User: The target is a thioesterase family protein from Mesorhizobium: MMWPLRIENPIFLQTIYGNYPDLSSVEVISAKMDREGPTMHLSFISTILPYRPPAKWGAFNAVSFGLEFIAVESVSLRKFESHGRSSIRMWDDAGKILLTCEGAVRLSLTSRWMRIHGISGYLLSQ

The starting minibinder has 63 residues: DELEPDEFEIVYDKDSSATGFDVSPKPDNKPNAIAIFKDKEDAEKIKEQFKKLGYNSEVILVN

Where do they meet?

Model: The binder's first strand pairs with the target backbone at Val75 and Leu77, and its second at target Ala31, Met33 and Arg35. The target surface mixes hydrophobic residues, including Met40 and Phe80, with basic ones such as Arg78, Lys79 and Arg106. All structures and effects described here are computed predictions, without experimental testing.

User: What does the binder substitution F21R do?

Model: It is predicted to weaken binding greatly. Phe21, on the second strand, lies against target Ala31, Lys32, Met33, Met40, Val75 and Leu77. Arginine yields no reliable bound structure, plausibly because this largely nonpolar patch cannot accommodate a charge.

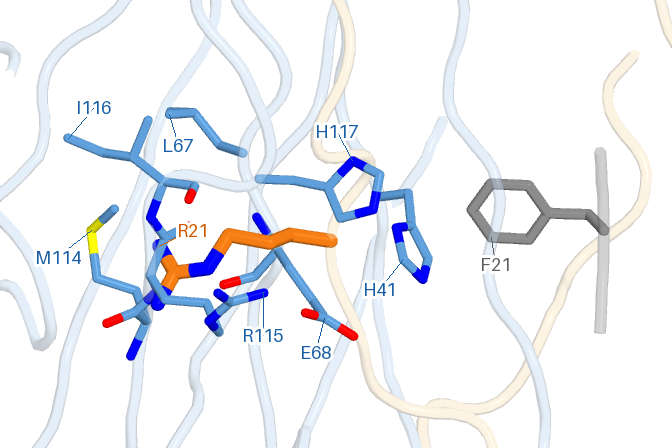
F21R overlaid on the parent pose, with the old side chain gray, the new one orange, and target His41, Leu67, Glu68 and Met114 to His117 blue. Each close-up shows one of several predicted models, with close polar atoms joined by dashes; the description keeps to bonds found in a majority of the models.

User: And F8D?

Model: Predicted binding is far weaker. Phe8 reaches from a loop to target Leu77, Arg78, Lys79 and Phe80. The variant cannot be placed confidently; a short, charged aspartate probably cannot cover the surface that the ring does.

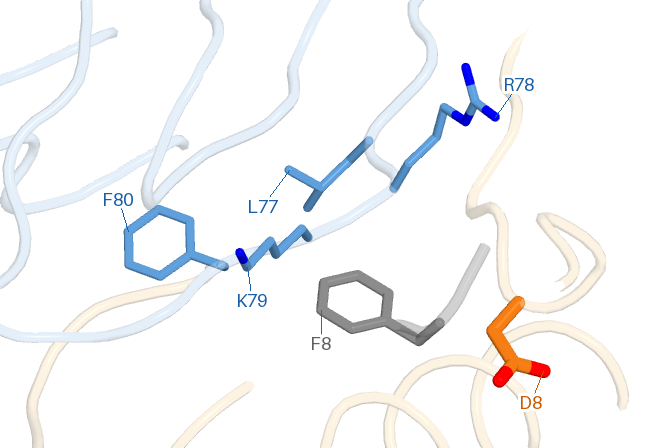
F8D beside target Leu77, Arg78, Lys79 and Phe80.

User: What about D1Q?

Model: This substitution is predicted to strengthen binding, and the variant becomes the parent sequence, the baseline for comparison. Either residue at the binder's N-terminus only grazes target Arg78, and binder Asn29 loses its contact with target His83, so the contacts do not explain the gain.

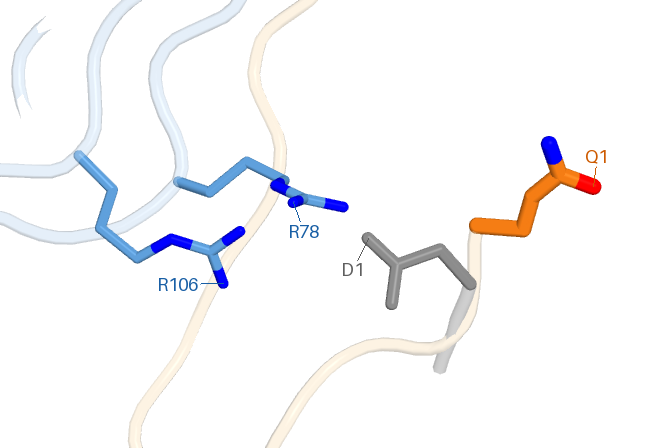
D1Q with target Arg78 and Arg106.

User: How does F8Q fare?

Model: It is expected to weaken binding sharply. The ring that rests on target Leu77, Arg78 and Lys79 is gone, and no dependable complex emerges. Glutamine is neutral, which suggests that aspartate's charge is not the whole problem.

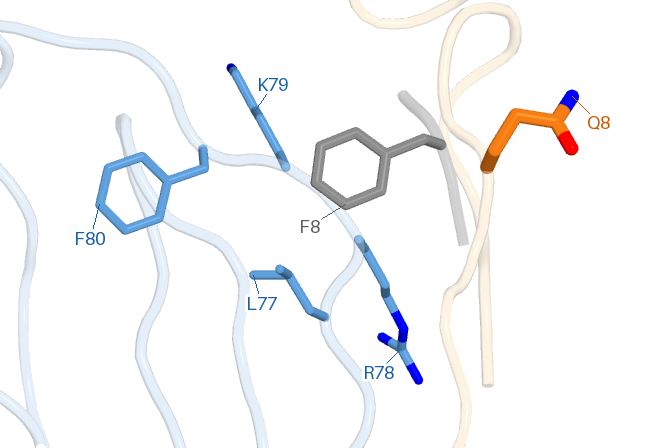
F8Q beside target Leu77 to Phe80.

User: And F8D in this parent sequence?

Model: Again, modelled binding is much weaker. The binder has no convincing placement, so Gln1 apparently cannot compensate for losing the ring.

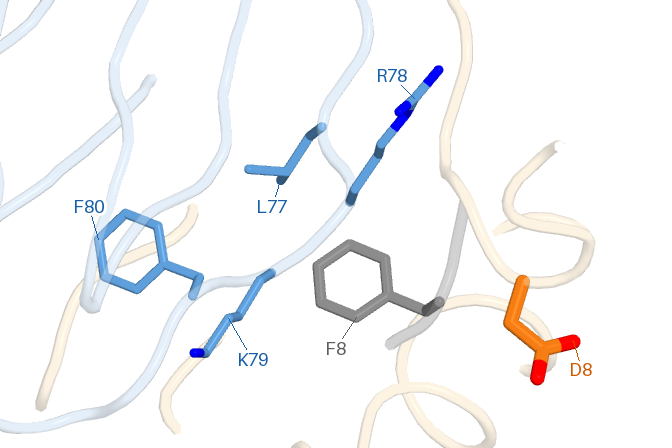
F8D with target Leu77 to Phe80.

User: What happens with Q1S, I10L, K26G and N29G together?

Model: They are predicted to strengthen binding, and all four enter the parent sequence. Ser1 gains a backbone hydrogen bond to target Arg78. Leu10 keeps the first strand's backbone bond to target Leu77 and adds packing against it, perhaps because leucine branches farther out than isoleucine. Gly26 and Gly29, replacing residues with no consistent target contact, brush target Ser82. No single substitution can be credited.

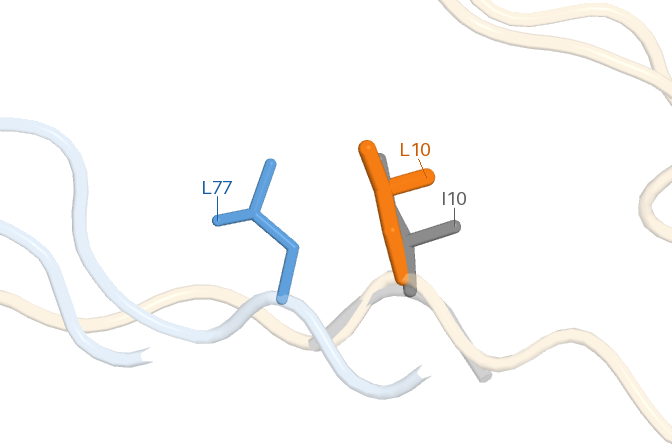
I10L beside target Leu77.

User: How about S1Q, L10M, F21Q and P25Y?

Model: Binding is predicted to weaken considerably. Gln21 retains the backbone bond to target Met33 but loses the ring's packing, while Gln1 and binder Thr19 lose their bonds to target Arg78 and Arg35, respectively. Met10 keeps leucine's contacts. Tyr25 adds hydrogen bonds to target Glu27, Ile29 and His83, apparently too little compensation. Losing Phe21 is a likely cause, though this variant does not isolate it.

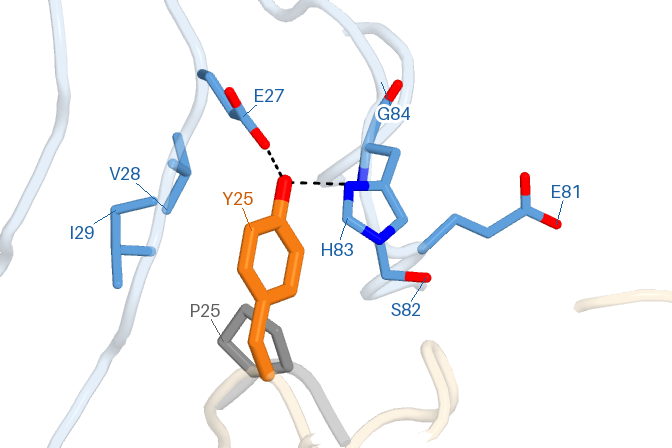
P25Y with target Glu27 to Ile29 and Glu81 to Gly84.

User: What does E9R do?

Model: Predicted binding stays about the same, and the parent sequence is retained. Glu9 forms a salt bridge with target Arg78, whereas Arg9 merely skims target Leu77. That ion pair seems dispensable.

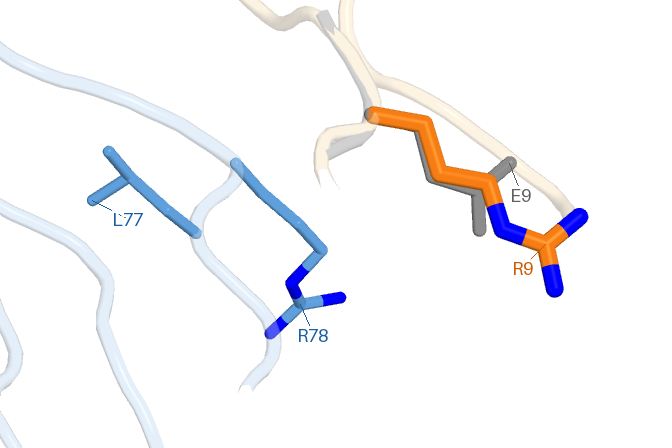
E9R beside target Leu77 and Arg78.

User: And F8G, L10K, S24D and Y55L?

Model: This set is predicted to weaken binding severely, with no trustworthy pose. In the parent sequence, Phe8 and Leu10 both meet target Leu77, Ser24 meets target Ser30, and Tyr55 grazes target Phe80. Removing Phe8 could suffice, judging by its single substitutions, but the effects cannot be separated.

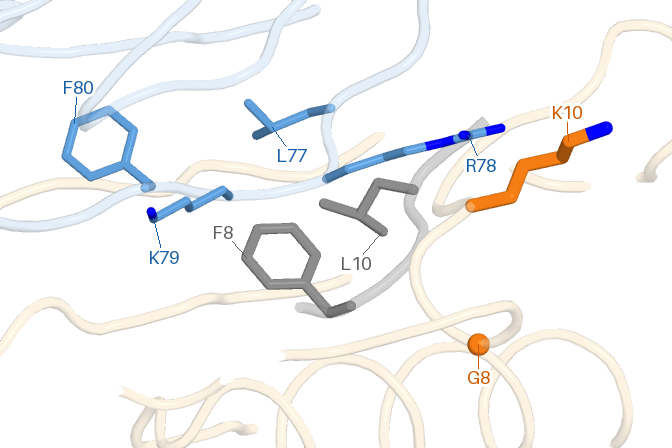
F8G and L10K overlaid on the parent pose, with target Leu77 to Phe80.

User: What about F21G?

Model: Much weaker binding is predicted. Gly21 preserves the backbone bond to target Met33 but has no side chain to cover the hydrophobic patch. Binder Tyr12 also loses contact with target Val72 and Glu73. Strand pairing alone appears insufficient.

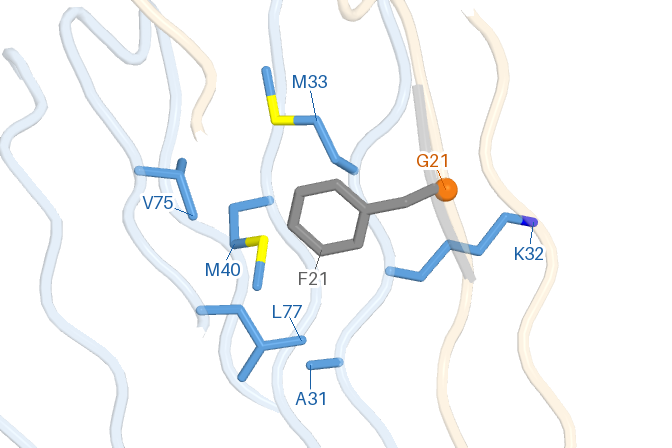
F21G with target Ala31 to Met33, Met40, Val75 and Leu77.

User: How does S24I compare?

Model: It leaves predicted binding essentially unchanged and is not kept. Both side chains rest on target Ser30 from the second strand. Binder Gly29 and Lys30 gain backbone bonds to target Ser82, while Thr19 stops packing against target Arg35. Extra hydrophobic bulk brings no evident benefit here.

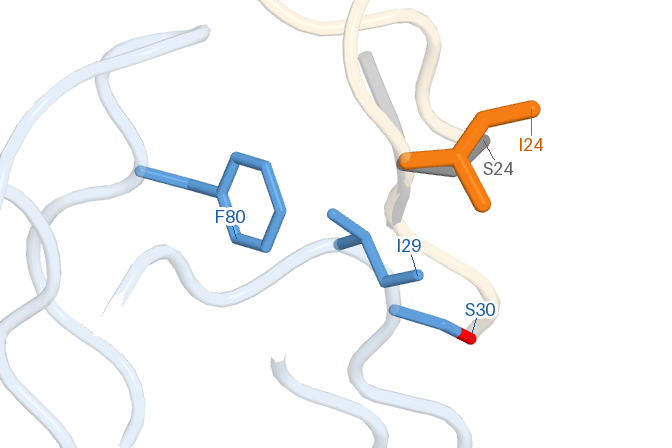
S24I with target Ile29, Ser30 and Phe80.

User: And D22S?

Model: Little change in binding is expected, so the parent sequence stands. Serine lies against target Lys32 as aspartate does, although neighboring Phe21 loses contact with target Ala31 and Lys32. The negative charge seems unnecessary.

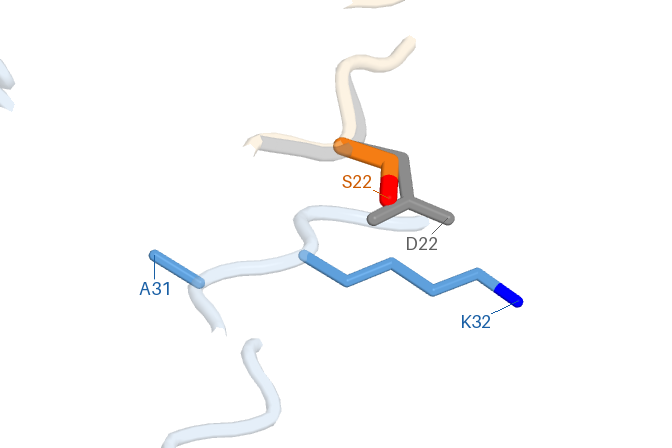
D22S beside target Ala31 and Lys32.

User: What about D22E?

Model: Modelled binding again holds level, and Asp22 stays. The longer glutamate still meets target Lys32, and binder Phe21 sheds the same contacts. This strand position appears to accept various polar side chains.

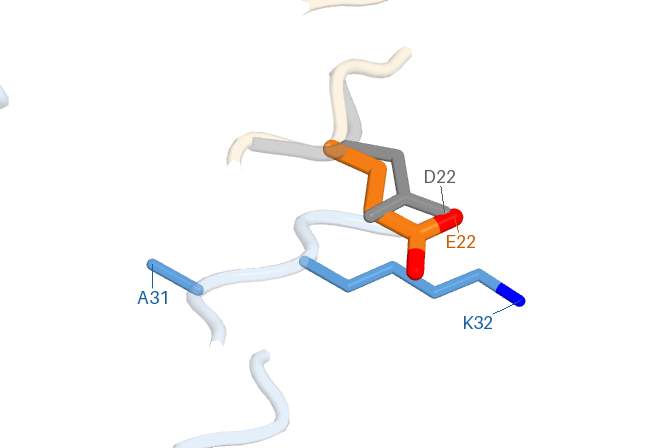
D22E beside target Ala31 and Lys32.

User: What does F21R do in the current parent sequence?

Model: It is still predicted to weaken binding drastically. No reliable complex emerges, consistent with target Met33, Met40 and Val75 needing a nonpolar partner.

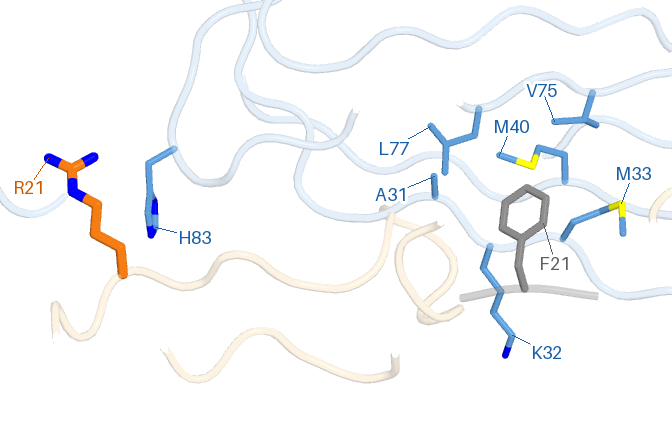
F21R overlaid on the parent pose, with target residues including Met33, Met40, Val75 and Leu77.

User: And G20A?

Model: Stronger binding is predicted, and Ala20 joins the parent sequence. On the second strand, glycine lightly touches target Met33, and alanine also brushes target Asp34. Binder Gly29 and Lys30 gain backbone bonds to target Ser82, but they do so in S24I without benefit. The methyl group may instead help by making the strand less flexible.

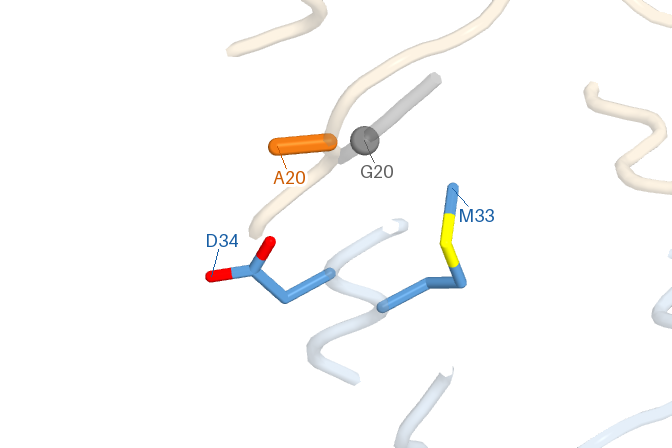
G20A beside target Met33 and Asp34.

User: How does S17E fare?

Model: It is predicted to weaken binding markedly. Neither residue at this loop position holds a steady target contact. Elsewhere, binder Thr19 and Gly29 lose backbone bonds to target Arg35 and Ser82, while binder Lys14 gains one to target Glu73. The loop may rearrange, but direct contacts offer no explanation.

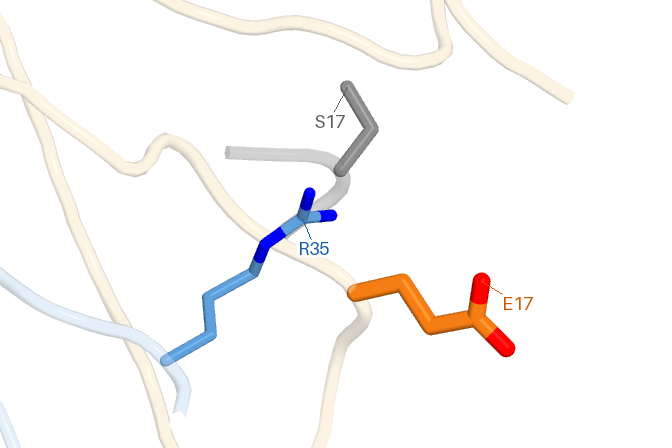
S17E with target Arg35.

User: What about A20I?

Model: Computed binding weakens substantially. Ile20 presses against target Arg35, replacing alanine's light contacts, while binder Pro25, Gly26 and Gly29 lose interactions with target Ser82. The bulkier side chain may shift the strand, which would make alanine a compromise between flexibility and crowding.

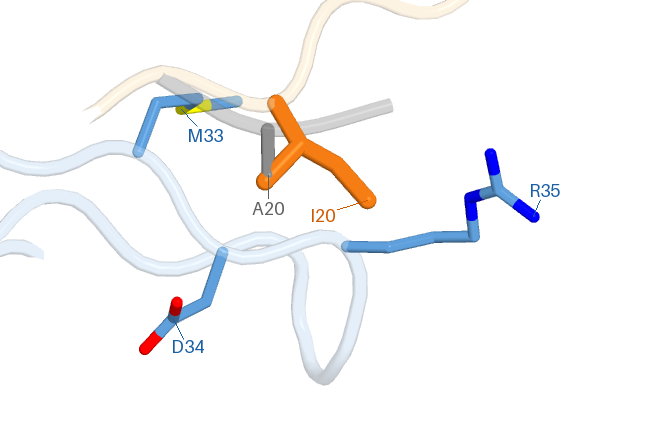
A20I with target Met33, Asp34 and Arg35.

User: And D6P?

Model: This is predicted to weaken binding, though less severely. Asp6's salt bridge with target Lys79 gives way to proline packing against target Arg78. Binder Leu3 and Glu7 lose their packing there, and Glu7 also loses packing against target Arg106. Both lost charge and a constrained loop could contribute.

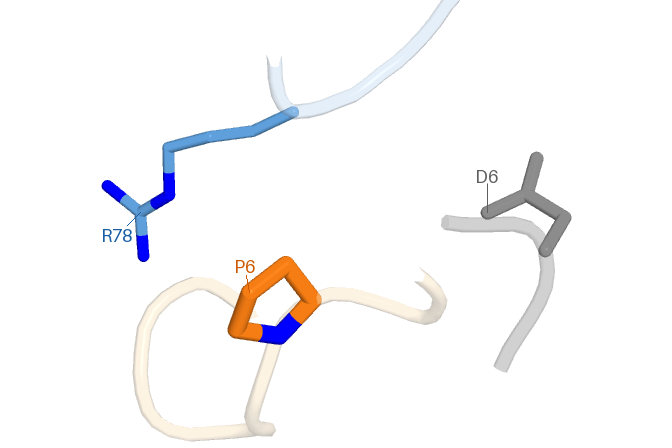
D6P near target Arg78, with the parent binder overlaid on the variant's pose.

User: What do E7G, Y12F, K14L and F21P do?

Model: Together they are expected to weaken binding greatly, and no credible pose results. In the parent sequence, Glu7 pairs with target Arg106, Tyr12 contacts target Met33, Arg35, Pro38 and Val72, and Lys14 grazes target Arg35 and Glu73. Pro21 lacks both the aromatic ring and a backbone NH for strand pairing, making it a plausible culprit, though the others may contribute.

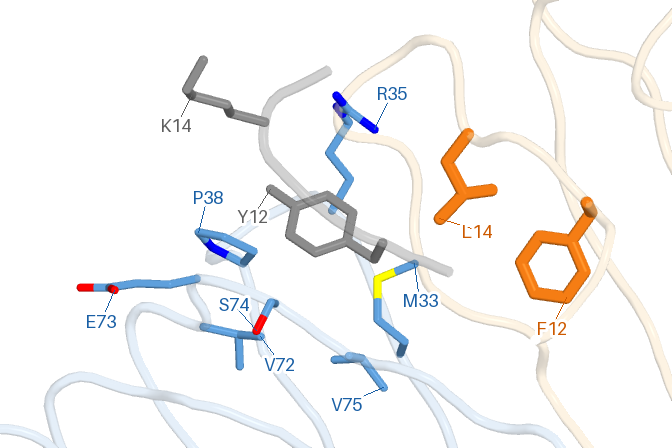
Y12F and K14L overlaid on the parent pose, with target Met33, Arg35, Pro38 and Val72 to Val75.

User: Which design comes out best overall?

Model: It is the parent sequence reached with G20A: SELEPDEFELVYDKDSSATAFDVSPGPDGKPNAIAIFKDKEDAEKIKEQFKKLGYNSEVILVN

Relative to the start, it carries D1S, I10L, G20A, K26G and N29G. It is predicted to bind far more strongly, with a confidently modelled interface.

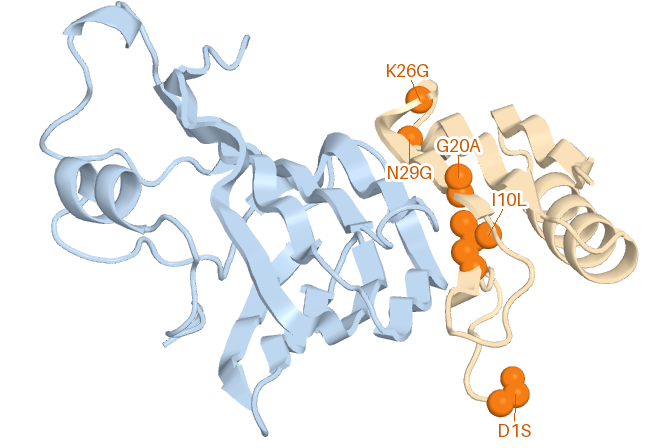
The final complex, with the target pale blue, the binder pale orange, and side chains that differ from the start as orange spheres.

User: What does this target want from a binder?

Model: The predictions favor two strands paired with the target backbone, supported by large hydrophobic side chains. The clearest cases are binder Phe21, against target Met33, Met40 and Val75, and binder Phe8, against target Leu77 to Lys79. Binder Leu10, Tyr12, Val23 and Pro25 extend that packing, although none is varied alone.

They also favor a small alanine at binder position 20, serine over glutamate at 17, and an acidic loop with Asp6 facing target Lys79 and Glu7 facing target Arg106. Binder positions 9, 22 and 24 tolerate the substitutions tried. The predictions argue against replacing either phenylalanine with a polar residue or glycine, adding bulk at 20, or placing proline at 6.